Student: The target is a DUF4375 domain-containing protein from Psychrobacter.

Target sequence: MKTIEEKISQAEYIIYQFELEDLGTAFAILNEVIADNRATDLEIADALSLKGLIVAGPAPCHTEYEEDETGLIYYLQALKHNPYHLGSLLNIIHSFTEHDMRQPFTRENAPAFIKAYEVLRDDLYDSLDENGRNYLLRFSDTYDRFKQERL

Starting minibinder: MSIDELIEEMRELLEELDEKMSEDLSIDELAKLLDEYIEKFSELLEELEEEIEEEGDEEAEEILEEFKRALGFIDWLGMAAYRYQQRQKRRQ

Predicted complex (target, then binder):
Amino acid sequence: MKTIEEKISQAEYIIYQFELEDLGTAFAILNEVIADNRATDLEIADALSLKGLIVAGPAPCHTEYEEDETGLIYYLQALKHNPYHLGSLLNIIHSFTEHDMRQPFTRENAPAFIKAYEVLRDDLYDSLDENGRNYLLRFSDTYDRFKQERL
Amino acid sequence: MSIDELIEEMRELLEELDEKMSEDLSIDELAKLLDEYIEKFSELLEELEEEIEEEGDEEAEEILEEFKRALGFIDWLGMAAYRYQQRQKRRQ
């Protein structure tokens, strides 16, 4: 019997090995974690965030999620369990990348981006490694633009 | 560089990446590989987009959109790998 951590790691392996036909299996494993009353808030946040990553990814070959679900919805759910969940904060800002045409910028989502960016910059910066800090730099112009557009 | 030369170079990068990803890479090796190719591909994509805008080549615009989708996939996978690395560090 797999532990909760082993289930999360199994789902991650499927995602990062890019096994498209198995993404439905990863999604089901993550749902098992979320439904498990032994899961901690961090483990539930991890699982929710990985569901968001699957939904935001390339065209899926599975049917395990609703059509109106977005990666952002799952990332925000994860943050209710852990407001400092690094993966969710990173993927919220990543959802505004110019390279991901499936999730174009919308004015309605700018507040989520701004808040996630500020948490990473103001609360978590010292815990970020060099790559994480460079990631914030990558989105700094987007952040400045969104702050100006709010005014 | 010409539009045709940029397209060929970008296709070569994708073939190289595909070959390297077919190897049995560790998560650290994969994350490093994807960061490198995101940077290289992004630079060429910007250059291609500028050349197409100047010349107005409809056929090249379709190829540009295909490359944008490819970069989106590479970028998404790079974030997935980085998140996996961060979870591994948290458990240490």

All structures and binding outcomes here are computer predictions, not measurements.

What do p.Ile27Val, p.Leu71Ala and p.Met79Ile do to the binder?

Tutor: Predicted affinity is higher. Each smaller side chain keeps its partners on the target: Val27 in helix 2 meets Tyr16, while in helix 3 Ala71 meets His99 and Ile79 meets Leu90, Asn91, His94 and Tyr135. Binder Ile38 and Ala81 gain contacts, so trimming may allow a closer fit. All three carry forward into the best design so far.

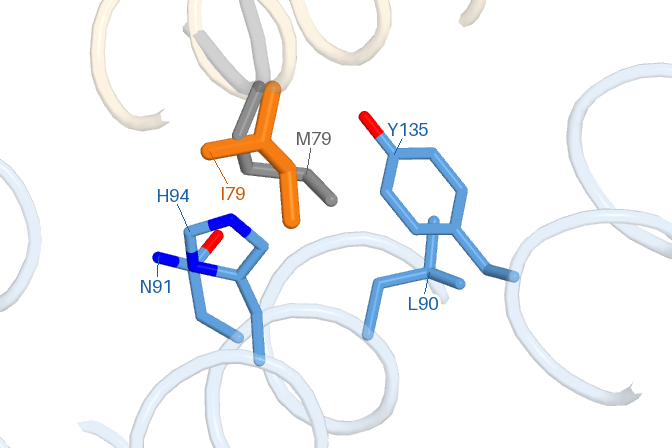
p.Met79Ile beside target Leu90, Asn91, His94 and Tyr135, with the old side chain gray, the new orange and the target blue. Throughout, dashed lines are the polar contacts of just the one model drawn; the text goes by what most predictions agree on, which may be fewer bonds.

Student: What about p.Ile38Glu, p.Leu45Val and p.Ala71Arg?

Tutor: They lower predicted affinity. In helix 2, Glu38 trades packing against target His99 for a hydrogen bond, and Val45 loses a faint touch there. Arg71 still meets His99, but binder Asp75 loses its hydrogen bond to target Thr97. Burying charged groups here may be costly.

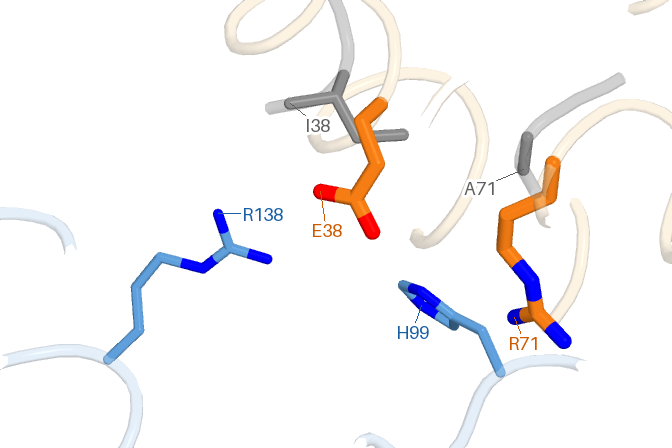
p.Ala71Arg and p.Ile38Glu with target His99 and Arg138.

Student: And p.Leu25Phe, p.Arg83Ile and p.Lys89Gly?

Tutor: Predicted affinity is lower. In helix 3, Ile83 cannot make arginine's hydrogen bonds to target Ser49 and Asn91, and Gly89 gives up a salt bridge to target Asp129. Loop position 25 loses only a graze with target Tyr16, so the polar losses probably matter more.

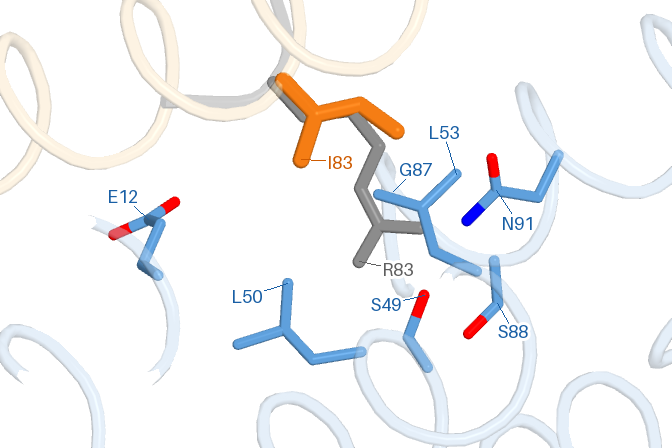
p.Arg83Ile near target Ser49, Gly87 and Asn91.

Student: How do p.Val27Ala, p.Leu30Ile and p.Asp75Ser fare?

Tutor: This step lowers predicted affinity. Ala27 still meets target Tyr16, but Ile30 hardly reaches it. Ser75, in helix 3, keeps a hydrogen bond to target His94 while losing Thr97, His99 and the Arg138 salt bridge. Binder Asp35 and Glu39 pair with Arg138 instead, apparently without compensating.

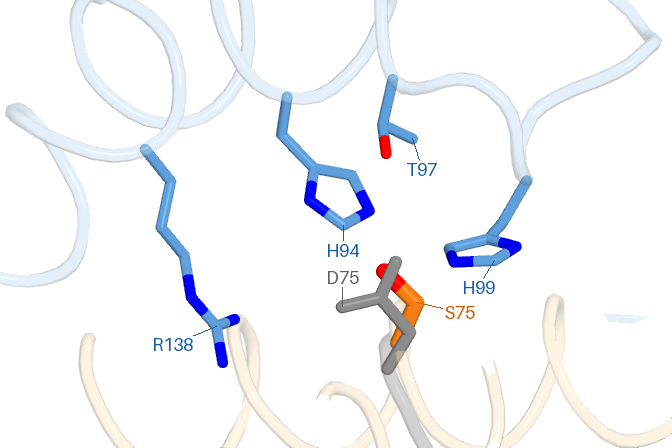
p.Asp75Ser among target His94, Thr97, His99 and Arg138.

Student: What follows from p.Leu77Trp and p.Gln85Met in helix 3?

Tutor: Predicted affinity is about the same. Position 77 exchanges packing on target Phe18 for a hydrogen bond to Tyr16's backbone, perhaps an even trade. Position 85 stays peripheral, brushing target Asn131 before and after. Neither substitution is kept.

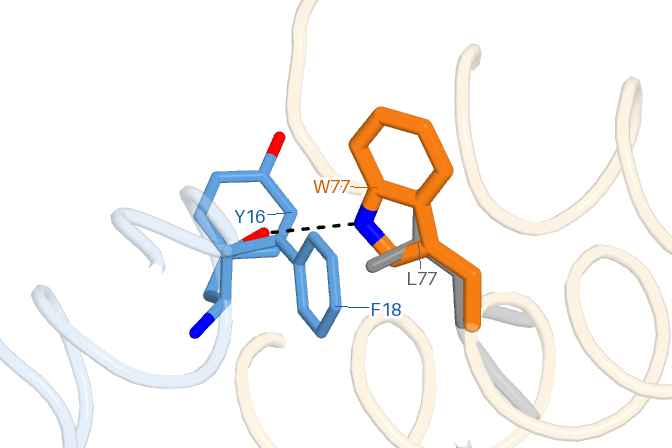
p.Leu77Trp beside target Tyr16 and Phe18.

Student: And p.Arg83Asp with p.Arg87Gln?

Tutor: Predicted affinity is much lower. Asp83 hydrogen-bonds to target Tyr16 instead of Ser49 and Asn91. Gln87, a helical turn along, loses salt bridges to target Glu5, Glu12 and Asp46. Removing two positive charges and adding a negative one probably suits this acidic patch poorly.

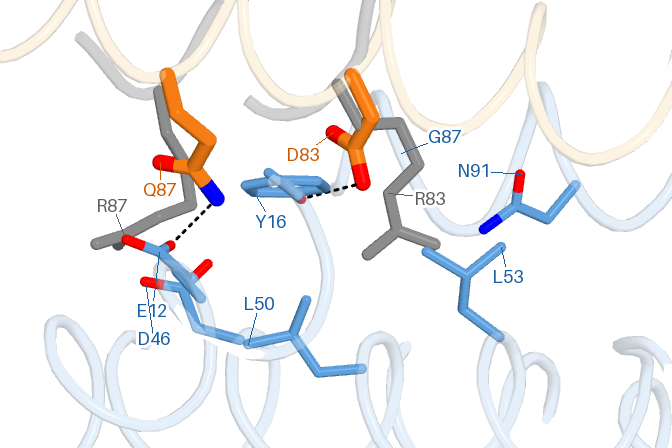
p.Arg83Asp and p.Arg87Gln near target Glu12, Tyr16, Asp46 and Asn91.

Student: What happens with p.Trp76Asn and p.Ala81Phe?

Tutor: The model gives much lower affinity. Trp76, in helix 3, lies against target Ile15, Leu53, Gly57 and Pro58 and hydrogen-bonds to Leu53's backbone. Asn76 bonds to target His94 and Ala56's backbone, but is probably too small and polar to replace that buried ring. Phe81 meets target Tyr16, as alanine does.

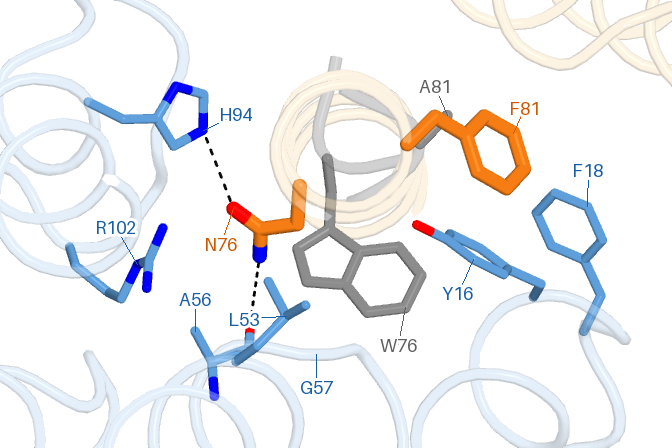
p.Trp76Asn and p.Ala81Phe with target Tyr16, Leu53, Ala56 and His94.

Student: What about p.Arg69Phe and p.Arg87Gly?

Tutor: Predicted affinity is essentially unchanged, and neither is kept. Gly87 loses arginine's salt bridges, but binder Arg91 picks up target Glu12. Phe69, in helix 3, turns a faint contact with target Met101 into packing on Met101 and Pro58. These gains may offset the loss, so Arg87 seems dispensable in this setting.

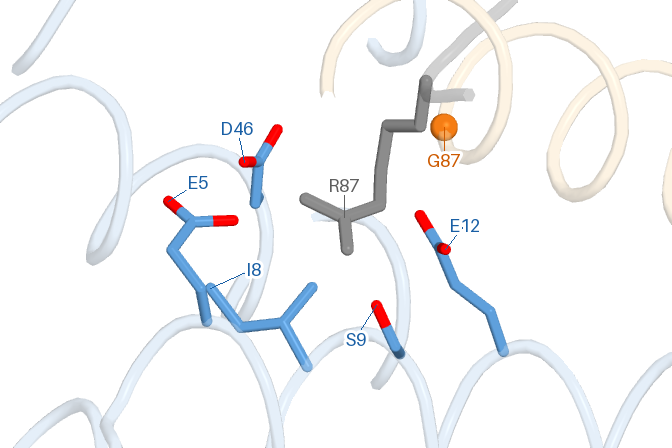
p.Arg87Gly opposite target Glu5, Glu12 and Asp46.

Student: And p.Arg87Ser with p.Arg90Phe?

Tutor: Here predicted affinity is lower. Binder Arg91 again finds target Glu12, but Phe90, near the binder's end, loses target Leu42 and Asp46 and only skims Leu86. With both arginines' salt bridges to Asp46 gone, that acid may lack a partner.

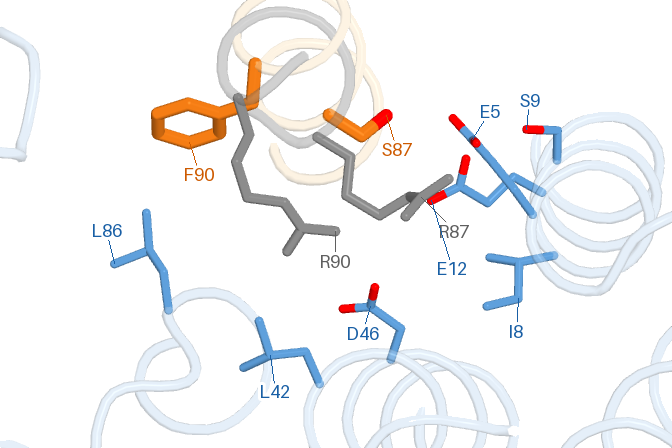
p.Arg87Ser and p.Arg90Phe near target Glu12, Leu42, Asp46 and Leu86.

Student: How about p.Gly72Pro and p.Tyr82His?

Tutor: The pair lowers predicted affinity. Tyr82 spans target Leu90, Asp129, Asn131, Gly132 and Tyr135, hydrogen-bonding to Asp129 and Gly132's backbone. The shorter histidine holds only Asn131. Pro72, like glycine, just grazes target His99 but may distort helix 3; binder Asp75 loses target Thr97 and Arg138.

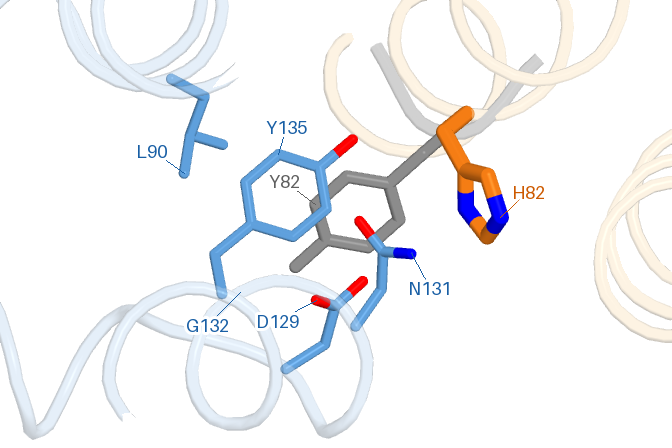
p.Tyr82His among target Leu90, Asp129, Asn131, Gly132 and Tyr135.

Student: Next, p.Ser26Asn, p.Trp76Met and p.Tyr84Lys?

Tutor: Predicted affinity is far lower, and the binder cannot be placed reliably, so its new contacts are unknown. Loop residue Ser26 only brushes target Tyr16, whereas Tyr84 in helix 3 rests on Glu12 and Tyr16. Losing both that ring and Trp76 is a plausible cause.

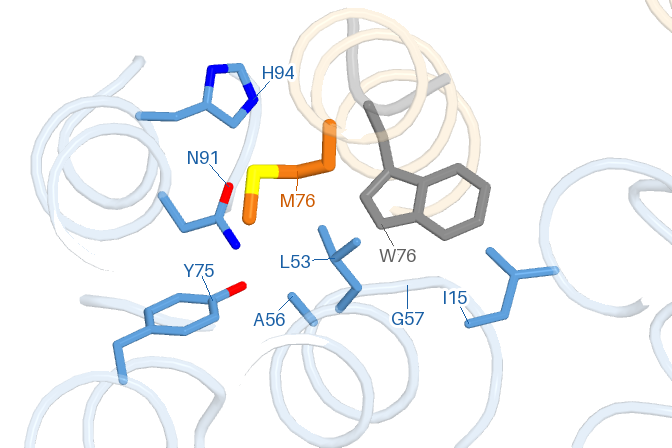
p.Trp76Met with target Ile15, Leu53 and Gly57.

Student: What do p.Leu45Phe, p.Gln86Met and p.Arg87Tyr give?

Tutor: Much lower predicted affinity, with the binder repositioned. Phe45 makes no lasting contact, and Met86 loses target Leu86 and the hydrogen bond to Asp129. Tyr87 lies against target Glu12 and Tyr16, without salt bridges. Since glycine is tolerated there in another step, bulk or the accompanying substitutions may matter more than lost charge.

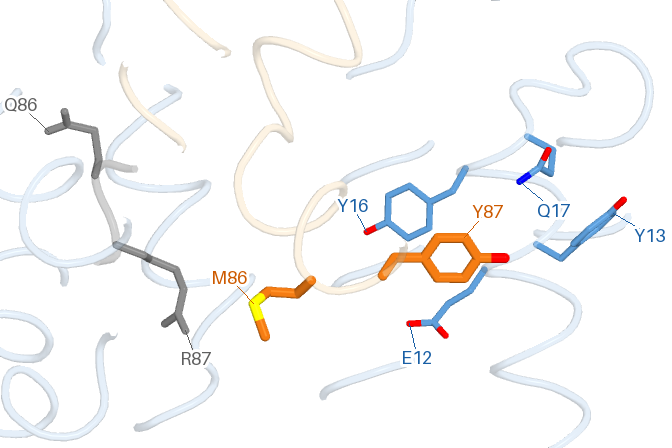
p.Arg87Tyr and p.Gln86Met near target Glu12 and Tyr16, with the old binder overlaid on the new pose.

Student: And p.Val27Tyr, p.Ile79Trp and p.Arg87Tyr?

Tutor: These make predicted affinity far lower. Tyr27 swaps packing on target Tyr16 for a bond to its backbone. Trp79 keeps isoleucine's neighbors, now hydrogen-bonding to target Asn91, and Tyr87 again forfeits the salt bridges. Binder Leu30, Phe73 and Asp75 each lose a contact, suggesting that the larger rings disturb the fit.

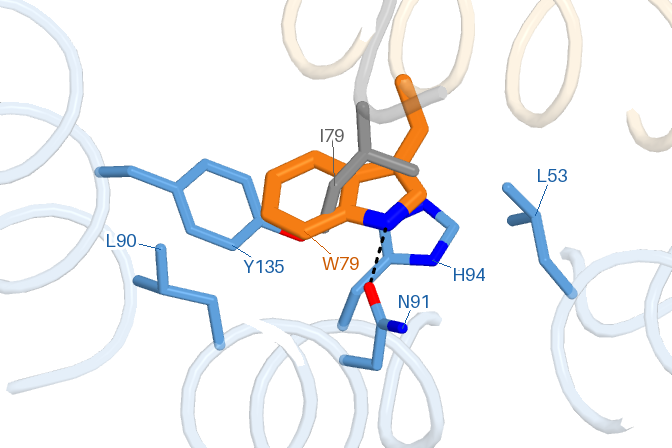
p.Ile79Trp among target Leu90, Asn91, His94 and Tyr135.

Student: What about p.Asp28Glu and p.Leu30Gln in helix 2?

Tutor: Affinity is predicted to be higher. Gln30 retains leucine's packing on target Tyr16 and adds a hydrogen bond, a natural match between an amide and tyrosine. Binder Leu77 also meets Tyr16. Position 28 has no lasting contact either way, so Gln30 is the likelier contributor. Both join the best design so far.

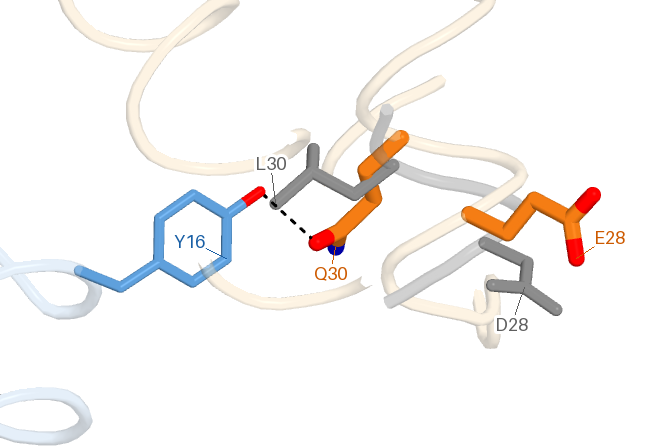
p.Leu30Gln and p.Asp28Glu with target Tyr16.

Student: And p.Gly72Asp, p.Phe73Tyr and p.Ile74Val?

Tutor: Predicted affinity is much lower. Asp72 gains contact with target His99 and a bond to Met101's backbone, but sits close to Asp100, where like charges probably repel. Tyr73 keeps target Pro58 but loses Phe18. Position 74 remains out of contact.

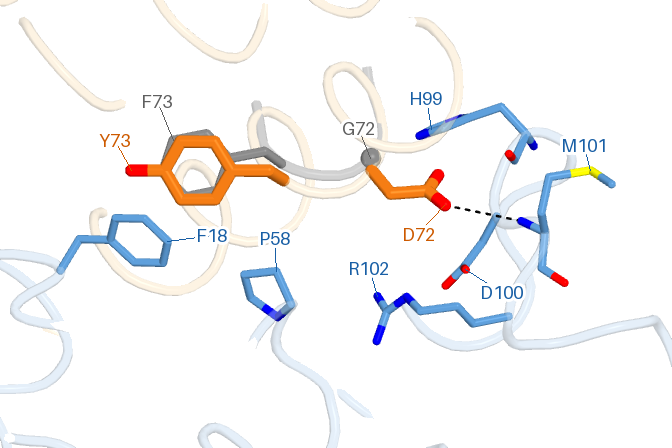
p.Gly72Asp and p.Phe73Tyr near target Phe18, Pro58, His99, Asp100 and Met101.

Student: What do p.Leu77Gln, p.Gly78Tyr and p.Ala80Val do?

Tutor: They leave predicted affinity far lower. Gln77 moves from target Tyr16 to Phe18. Tyr78 turns a graze with target Tyr135 into packing and bonds to Asn131's backbone, while Val80 adds target Ile15, Tyr16 and Phe18 to Leu53. Yet binder Trp76 loses target Leu53, and Phe73 loses Phe18. The added bulk may push helix 3 out of place.

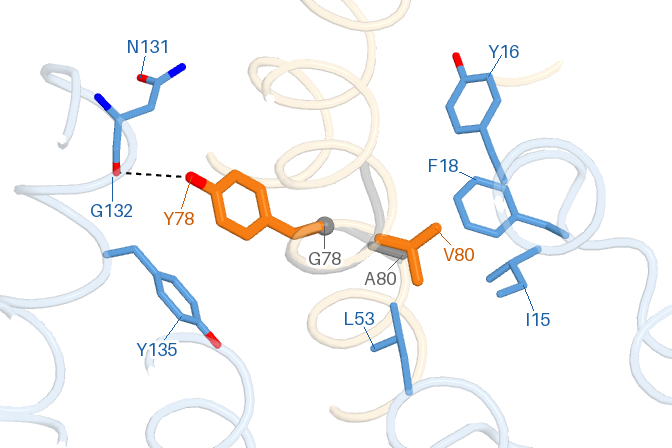
p.Ala80Val and p.Gly78Tyr with target Ile15, Tyr16, Phe18, Leu53, Asn131 and Tyr135.

Student: Which design is best overall?

Tutor: The one carrying p.Ile27Val, p.Asp28Glu, p.Leu30Gln, p.Leu71Ala and p.Met79Ile. Its predicted affinity is much higher than the starting binder's, and its interface is confidently modelled.

Final sequence: MSIDELIEEMRELLEELDEKMSEDLSVEEQAKLLDEYIEKFSELLEELEEEIEEEGDEEAEEILEEFKRAAGFIDWLGIAAYRYQQRQKRRQ

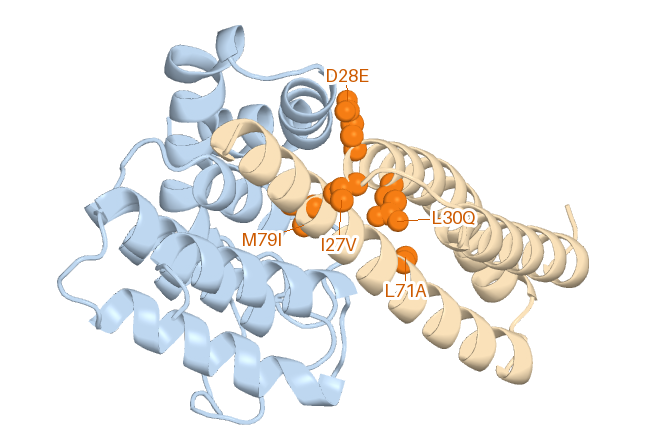
The whole final complex, target pale blue and binder pale orange, with side chains that differ from the start as orange spheres.

Student: What does this target want from a binder?

Tutor: Substitutions come in groups, so individual roles are inferred, but the predictions favor an interface carried by helix 3. They favor aromatic Phe73 and Trp76 against the target's nonpolar surface around Phe18, Leu53 and Pro58, a moderate hydrophobic residue at 79, and Tyr82 reaching target Asp129.

Among polar contacts, they favor Asp75 facing target His94, Thr97 and Arg138, Arg83 bonding to target Ser49 and Asn91, and a positively charged helix end opposite target Glu5, Glu12 and Asp46. From helix 2, Gln30 suits target Tyr16.

They favor keeping binder positions 71, 72, 78 and 80 small, and avoiding acids at 72 or 83, proline in helix 3, loss of Trp76, and bulky additions that gain contacts while displacing established ones.